Interviewer: What surface of the target does the binder cover?

Designer: A mostly helical face of a carrier domain-containing protein from a Gemmatimonadota bacterium, where hydrophobic side chains lie among charged ones. Every effect we discuss comes from computed structures and outcomes, with no experimental confirmation.

Interviewer: The target's sequence is MERSELLKLALETLADYDTMMPSGPPDTLDEATVLFGPEGVFDSIGLVSFIAELEEAVNDEARAEITIADERALSAEKSPFRSLGALVDHVADRLGDG

The starting binder, our first template, is SKALLAAFEEAAKKLHVMAKGLTDESKREVDEAIEETRQAVKAVPEDASPEYKETFLLVGLYAIVKTIRRLQAEQAAANN

Predicted complex (target, then binder):
Amino acid sequence: MERSELLKLALETLADYDTMMPSGPPDTLDEATVLFGPEGVFDSIGLVSFIAELEEAVNDEARAEITIADERALSAEKSPFRSLGALVDHVADRLGDG
Amino acid sequence: SKALLAAFEEAAKKLHVMAKGLTDESKREVDEAIEETRQAVKAVPEDASPEYKETFLLVGLYAIVKTIRRLQAEQAAANN
Repeated sequence: MERSELLKLALETLADYDTMMPSGPPDTLDEATVLFGPEGVFDSIGLVSFIAELEEAVNDEARAEITIADERALSAEKSPFRSLGALVDHVADRLGDG
Repeated sequence: SKALLAAFEEAAKKLHVMAKGLTDESKREVDEAIEETRQAVKAVPEDASPEYKETFLLVGLYAIVKTIRRLQAEQAAANN
């Protein structure tokens, strides 16, 4: 999948989760949206639930069997779960590792 | 790490709510996954970076949520 297709799928999935955002959705959802931590739209359970849904959607669309959140994230210099753009980049890397 | 364990225990409350519609056998499987993750969280060094601790917590919670989602799907399919 191209990065633009991954971002579109991630944004569609994120929009379905606006009711799980404790402070409600921000005015704009885009790749700069902070997912977790200060200014993040999710708490921990909301975030991992969203990632689980995205994983299913990505695996279906790309006919893949990746796991988005696993031990590979522990070796990263920056959390891939901080922002939507970082998450999309992480997913693209996992699909390329194949 | 005391702070990381406290964060895990708060998340575990929400995991139990998420699992409340499962069978007793499935809830036991979820409880076992929670306990395994609790022990792993307790083993994270106190001097591990805040970023590492946060990511460790999220990866652990992610595995448990996937277990719950799988069990929910299996239960729904069994009603066919």

How do they meet?

Designer: The binder's third helix lies across the target's V48, A52 and L74, with salt bridges on either side. Its first helix covers the target's I45. Mutations are always in the binder, and the partners we name for them belong to the target.

Interviewer: Take Y52L, L58Y and K66L. Y52 touches the target's L74, L58 sits among F36, S44, L47, V48 and F81, and K66 pairs with E55. Should we expect an improvement?

Designer: No, expect a large decline. The model cannot place this mutant with confidence. Tyrosine may be too bulky for the L58 pocket, and leucine cannot keep the K66 salt bridge, but the effects are inseparable.

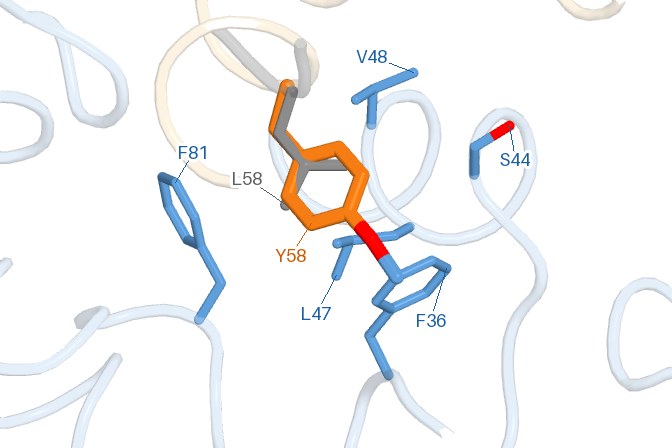
L58Y beside the target's F36, L47, V48 and F81, with the old side chain gray, the new one orange and target residues blue. In every panel, a dashed line is a polar contact in that particular model; some don't hold up in repeat predictions, and the text doesn't count them.

Interviewer: In helix 1, A11 and K14 touch the target's I45, and K14 also pairs with D43. Would A11F and K14L, with Y52D at the L74 contact, outcompete the template?

Designer: No, it would plausibly lose by a wide margin, and no reliable pose emerges. Phenylalanine may crowd I45, leucine gives up a charge pair, and aspartate is a poor neighbour for a leucine.

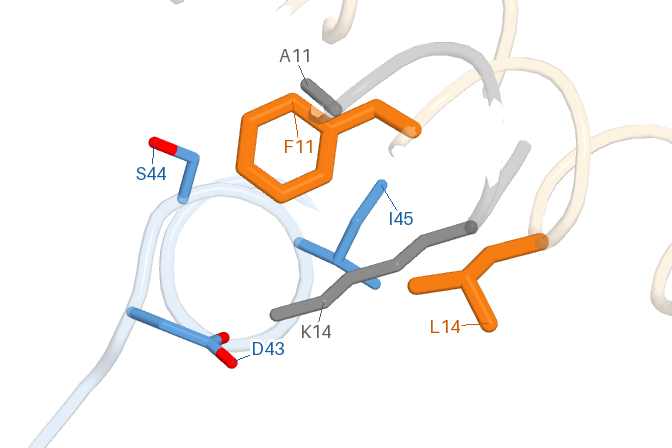
A11F and K14L with the target's D43, S44 and I45.

Interviewer: E51 and E54 both pair with the target's R82. E51 also touches K78 and hydrogen-bonds to the S79 backbone, while E54 touches F36. Characterise the outcome of E51F with E54I.

Designer: Impaired binding is predicted. F51 still meets K78 and S79, and I54 meets F36, but the salt bridges and hydrogen bond disappear. Hydrophobic contact apparently cannot replace them at this charged edge.

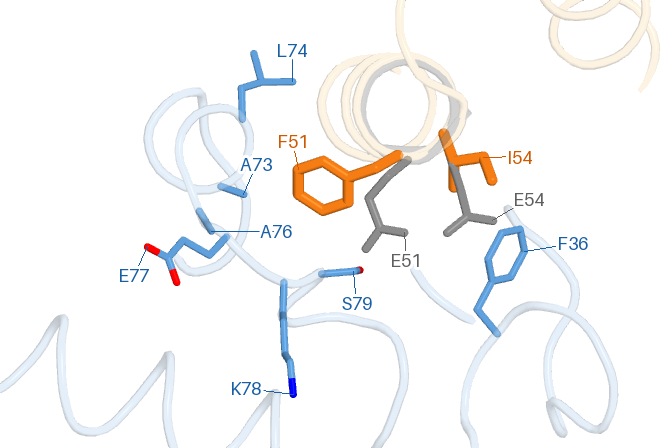
E51F and E54I with the target's F36, K78 and S79.

Interviewer: V59 rests against the target's A69 and D70, and Y52 against L74. If we introduced Y52S and V59H, should the binder improve?

Designer: No, expect a steep decline. S52 loses its hold and H59 shifts to L74. The binder's E51 also loses its polar links, and T55 leaves A73, suggesting this whole end is disturbed.

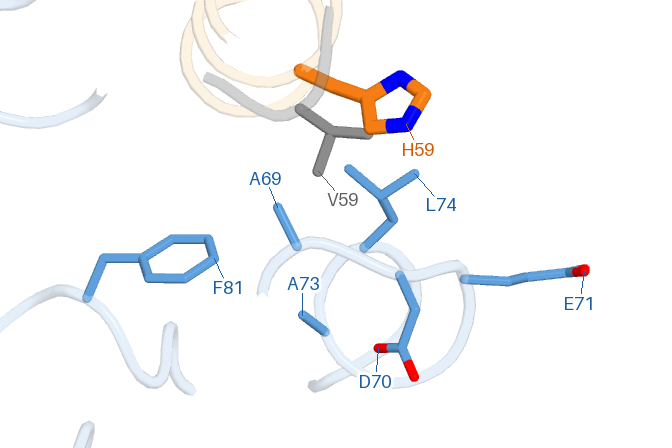
V59H with the target's A69, D70 and L74.

Interviewer: K14, E54 and K66 form salt bridges to the target's D43, R82 and E55, respectively. Would a mutant with K14I, E54F and K66Y beat the template?

Designer: No, it would plausibly fall far behind. I14 retains I45 and F54 retains F36, but Y66 has no lasting partner. Although the binder's T55 gains S79 and F81, L58 loses F36 and V48, and L61 loses I45. The charge pairs may help position the hydrophobic centre.

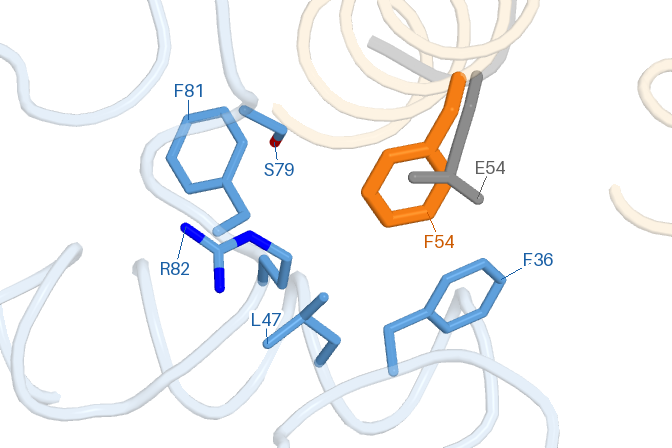
E54F with the target's F36, F81 and R82.

Interviewer: A11 and L15 cover the target's I45, and Y52 touches L74. Characterise A11Y, L15N and Y52F together.

Designer: Severely impaired binding is predicted. F52 keeps L74, but Y11 moves to S44 and N15 only grazes I45. The binder's L61 also loses I45, and L58 loses V48. A bulky ring and a polar amide probably make a poor cover for that isoleucine.

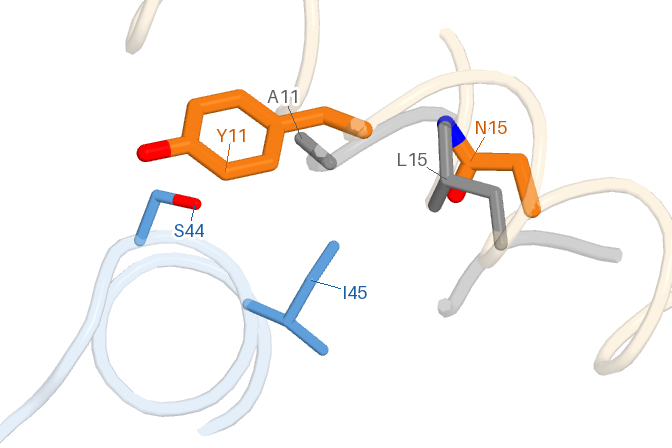
A11Y and L15N with the target's S44 and I45.

Interviewer: T55 touches the target's A73 and L74, while N80, at the binder's tail, has no regular partner. Should we expect T55I with N80Q to help?

Designer: Yes, improvement is expected, and this becomes the template. I55 keeps both contacts and adds S79, although the binder's E51 loses its bridge to R82. Isoleucine is branched like threonine but wholly nonpolar, which probably suits this patch. Q80 stays out of contact, though its contribution cannot be excluded.

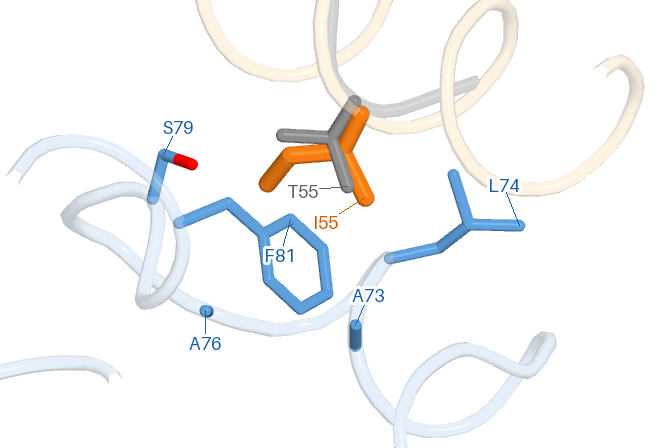
T55I with the target's A73, L74 and S79.

Interviewer: Now I55 touches the target's A73, L74 and S79, while E51 meets K78 and the S79 backbone. Would E51D with I55H outcompete this template?

Designer: No, it would plausibly lose badly. H55 hydrogen-bonds to S79 and the A73 backbone, but D51 disengages. Aspartate may be too short, and the new bonds may not repay burying a polar ring.

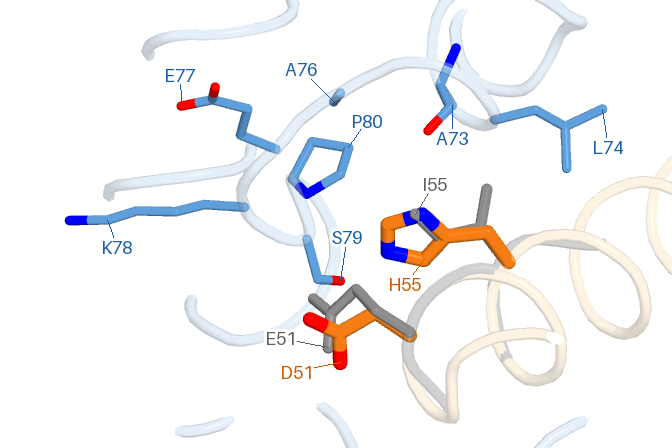
I55H and E51D with the target's A73, L74, K78 and S79.

Interviewer: Characterise I55M, V59I and R69Q. I55 sits by the target's A73, L74 and S79, and V59 by A69 and D70. R69 touches A52 and pairs with E53 and E56.

Designer: Predicted binding is greatly impaired. M55 adds F81 and I59 trades A69 for L74, but Q69 merely brushes Y17, S49 and A52. The binder's E51 also leaves K78 and S79. Losing arginine's charge beside those glutamates is a likely cost.

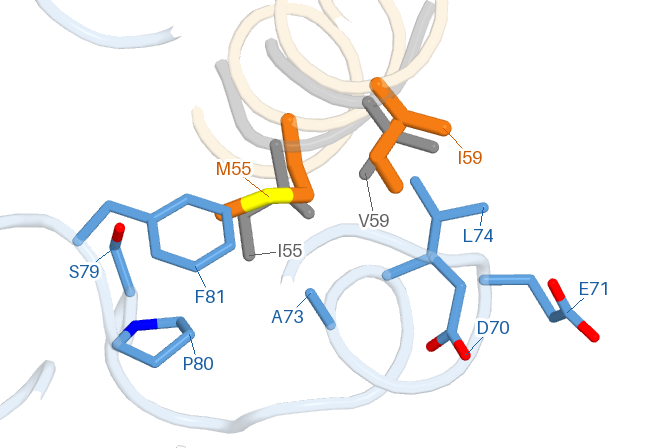
I55M and V59I with the target's D70, A73, L74 and F81.

Interviewer: The binder's K2, in helix 1, and T67, in helix 3, make no persistent target contact. Should K2P with T67V improve things?

Designer: No, expect no meaningful change, so the template stays. Neither new residue engages the target, which probably explains the tolerance. The binder's E51 regains its bridge to R82, without evident benefit.

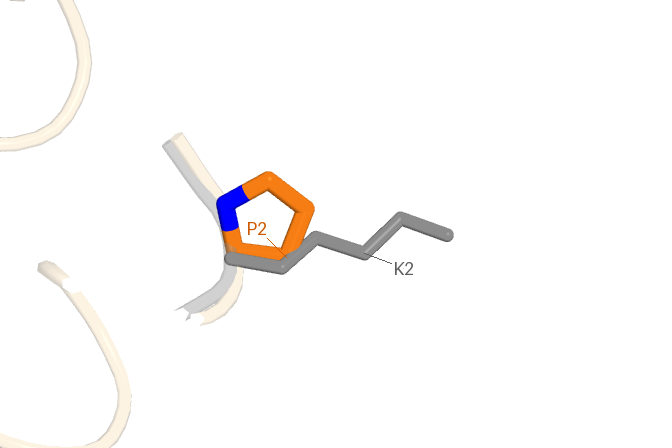
K2P, with no target residue near enough to draw.

Interviewer: F56 touches the target's L74. Y62 lies against V48, I51, A52, E55 and A69, and hydrogen-bonds to E55. Would F56V with Y62I outcompete the template?

Designer: No, plausibly it would lose. V56 hardly reaches L74, and I62 gains F81 but gives up A52 and E55, including the hydrogen bond. The binder's Y52 also leaves L74. The smaller side chains seem unable to span what the rings cover.

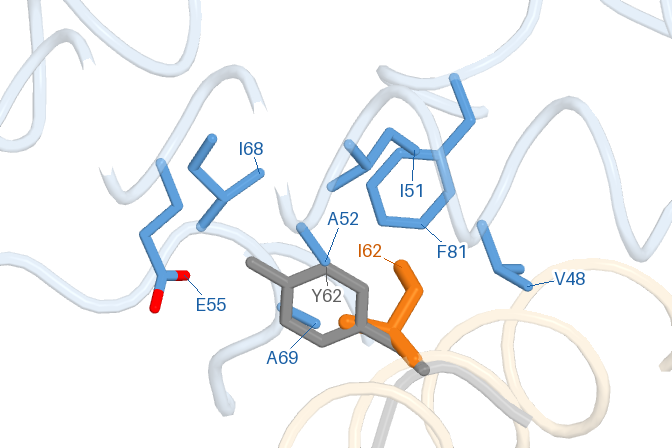
Y62I with the target's V48, I51, A52, E55 and F81.

Interviewer: A43 in the binder's helix 2, and L57 and A63 in helix 3, have no stable target partners. Characterise A43R, L57H and A63P.

Designer: Improved binding is predicted, and all three enter the template. H57 touches and hydrogen-bonds to the target's S44, while the binder's Y62 gains a bond to the I51 backbone and V59 loses A69. Giving that serine a polar partner may help. R43 and P63 remain out of contact, but proline could reshape the helix, so histidine cannot take sole credit.

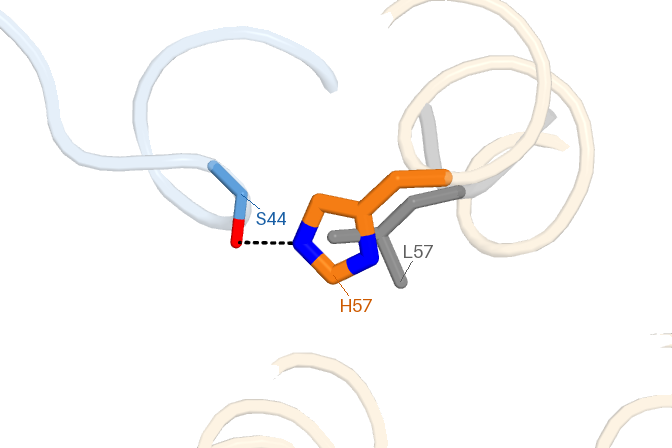
L57H with the target's S44.

Interviewer: Consider A11Y, Y62L and R69V. A11 touches the target's I45, Y62 bonds to I51 and E55, and R69 now bonds to Y17 besides pairing with E53 and E56. Should we expect a gain?

Designer: No, expect a sharp decline, with no dependable placement of the binder. Leucine and valine cannot make those polar links, and tyrosine may be oversized beside I45.

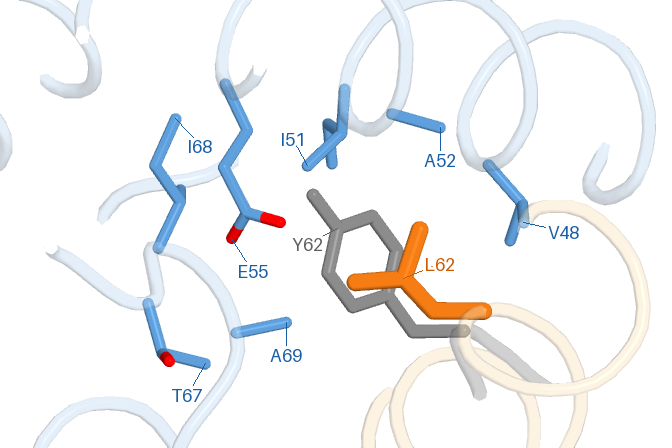
Y62L with the target's V48, I51, A52 and E55.

Interviewer: A11 meets the target's I45, I55 meets A73, L74 and S79, and L58 fills the pocket by F36, L47, V48 and F81. Would A11G, I55L and L58A beat the template?

Designer: No, this mutant would plausibly trail far behind. G11 and A58 make only glancing contact, and L55 trades its partners for F81. The binder's E54 also loses its bridge to R82. An underfilled pocket could be loosening the wider interface.

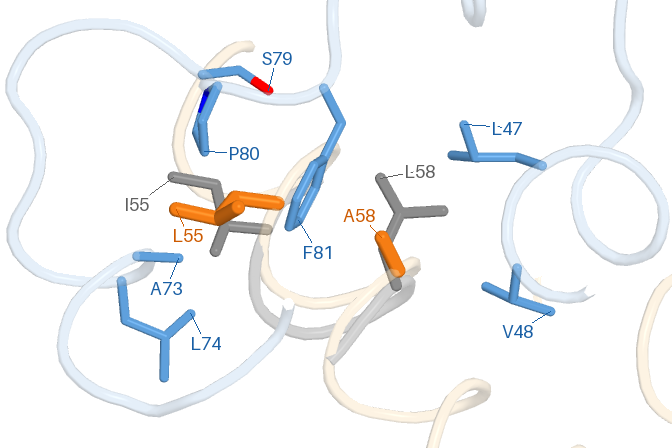
I55L and L58A with the target's L47, V48, L74 and F81.

Interviewer: Characterise E51Y, I55L and V65F. Here E51 touches the target's K78 and pairs with R82, I55 touches A73, L74 and S79, and V65 touches V48 and S49.

Designer: Predicted binding is much poorer. Y51 bonds to the A76 backbone but forfeits the salt bridge, L55 exchanges A73 for F81, and F65 adds A52. Meanwhile the binder's L58 and L61 both lose V48, so the added bulk may prop the helix away.

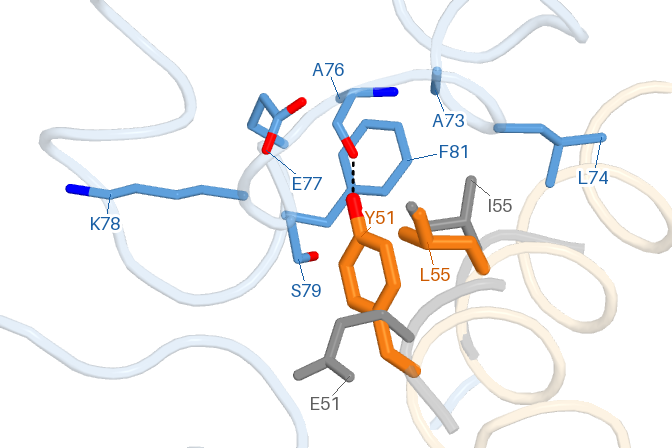
E51Y and I55L with the target's A73, A76, K78, S79 and F81.

Interviewer: A11 and L15 cover the target's I45, and L58 occupies the pocket beside F81. If we introduced A11P, L15V and L58G, should the binder improve?

Designer: No, expect a major decline, and the model settles on no convincing complex. Glycine would empty the pocket, valine has less reach, and both proline and glycine can destabilise helices.

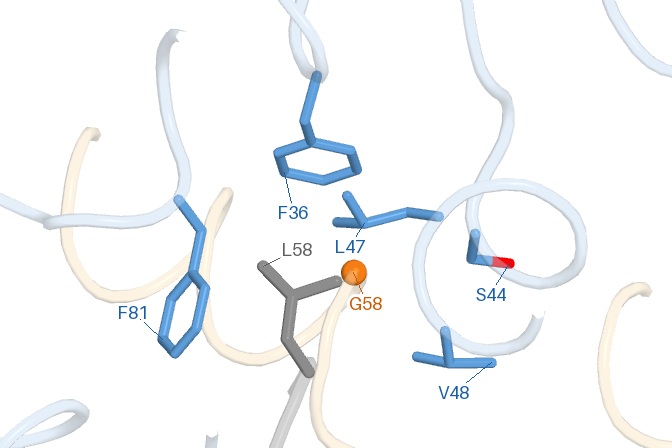
L58G with the target's F36, S44, L47, V48 and F81.

Interviewer: L61 touches the target's I45 and V48, V65 touches V48 and S49, and R69 links to Y17, E53 and E56. Would L61F, V65M and R69Y outcompete the template?

Designer: No, it would plausibly lose heavily. The pose is too uncertain to read contacts from. Larger residues may crowd V48, and tyrosine offers the glutamates no positive charge.

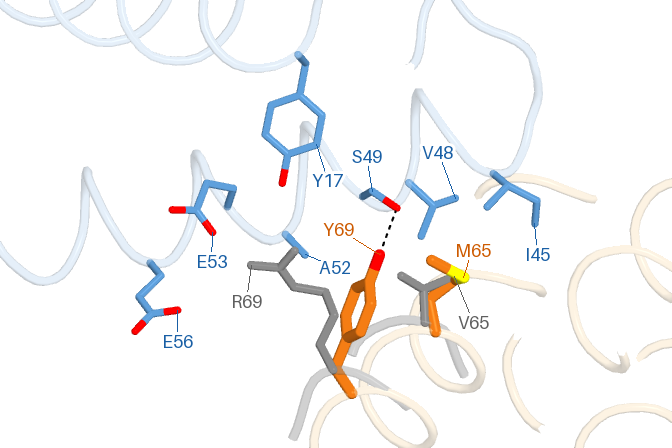
R69Y and V65M with the target's Y17, V48, S49, E53 and E56.

Interviewer: Y52 touches the target's L74, and the Y62 hydroxyl can bond to E55 and the I51 backbone. Characterise Y52L with Y62F.

Designer: Strongly impaired binding is predicted. L52 only skims L74. F62 keeps its neighbours and adds the target's T67, but makes no hydrogen bonds. The binder's A11 loses I45 and L58 loses V48. The hydroxyl may matter, though the lost ring at position 52 could too.

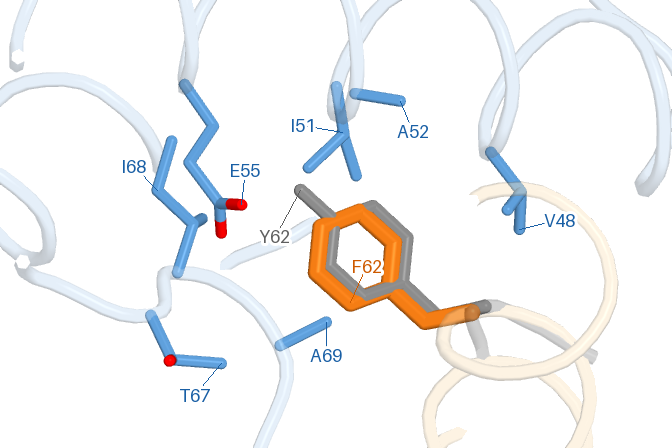
Y62F with the target's V48, I51, E55 and T67.

Interviewer: Which design comes out best overall?

Designer: The template carrying T55I, N80Q, A43R, L57H and A63P. It has a confidently modelled interface and is predicted to bind far better than the start.

Its sequence is SKALLAAFEEAAKKLHVMAKGLTDESKREVDEAIEETRQAVKRVPEDASPEYKEIFHLVGLYPIVKTIRRLQAEQAAANQ

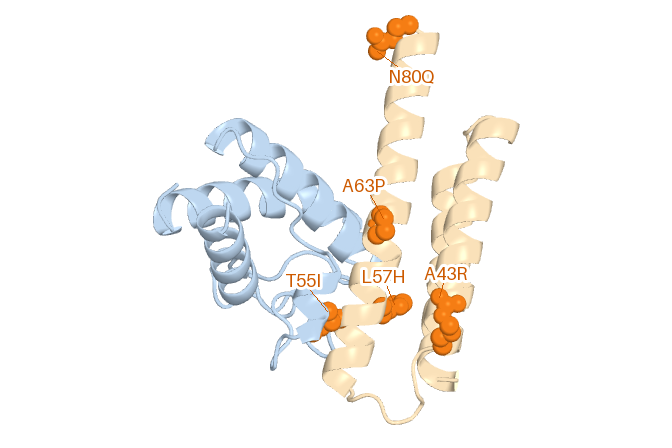
The whole final complex, with the target pale blue, the binder pale orange and side chains that differ from the start as orange spheres.

Interviewer: So what does this target want from a binder?

Designer: The predictions favor a closely fitted hydrophobic centre with polar partners around it, though no mutation is tested alone. On the binder, that means leucine at 58 for the pocket, L61 and V65 against the target's V48, and A11 and L15 over its I45. Isoleucine at 55, with aromatic residues at 52 and 56, suits the L74 patch.

Around that centre, they favor tyrosine at 62 for its ring and hydroxyl, and histidine at 57 facing the target's S44. The binder's K14, K66 and R69 complement the target's acidic residues, while E51 and E54 complement its R82. They argue against replacing those charges with neutral side chains, shrinking or enlarging L58, and adding bulk beside the target's I45 or V48.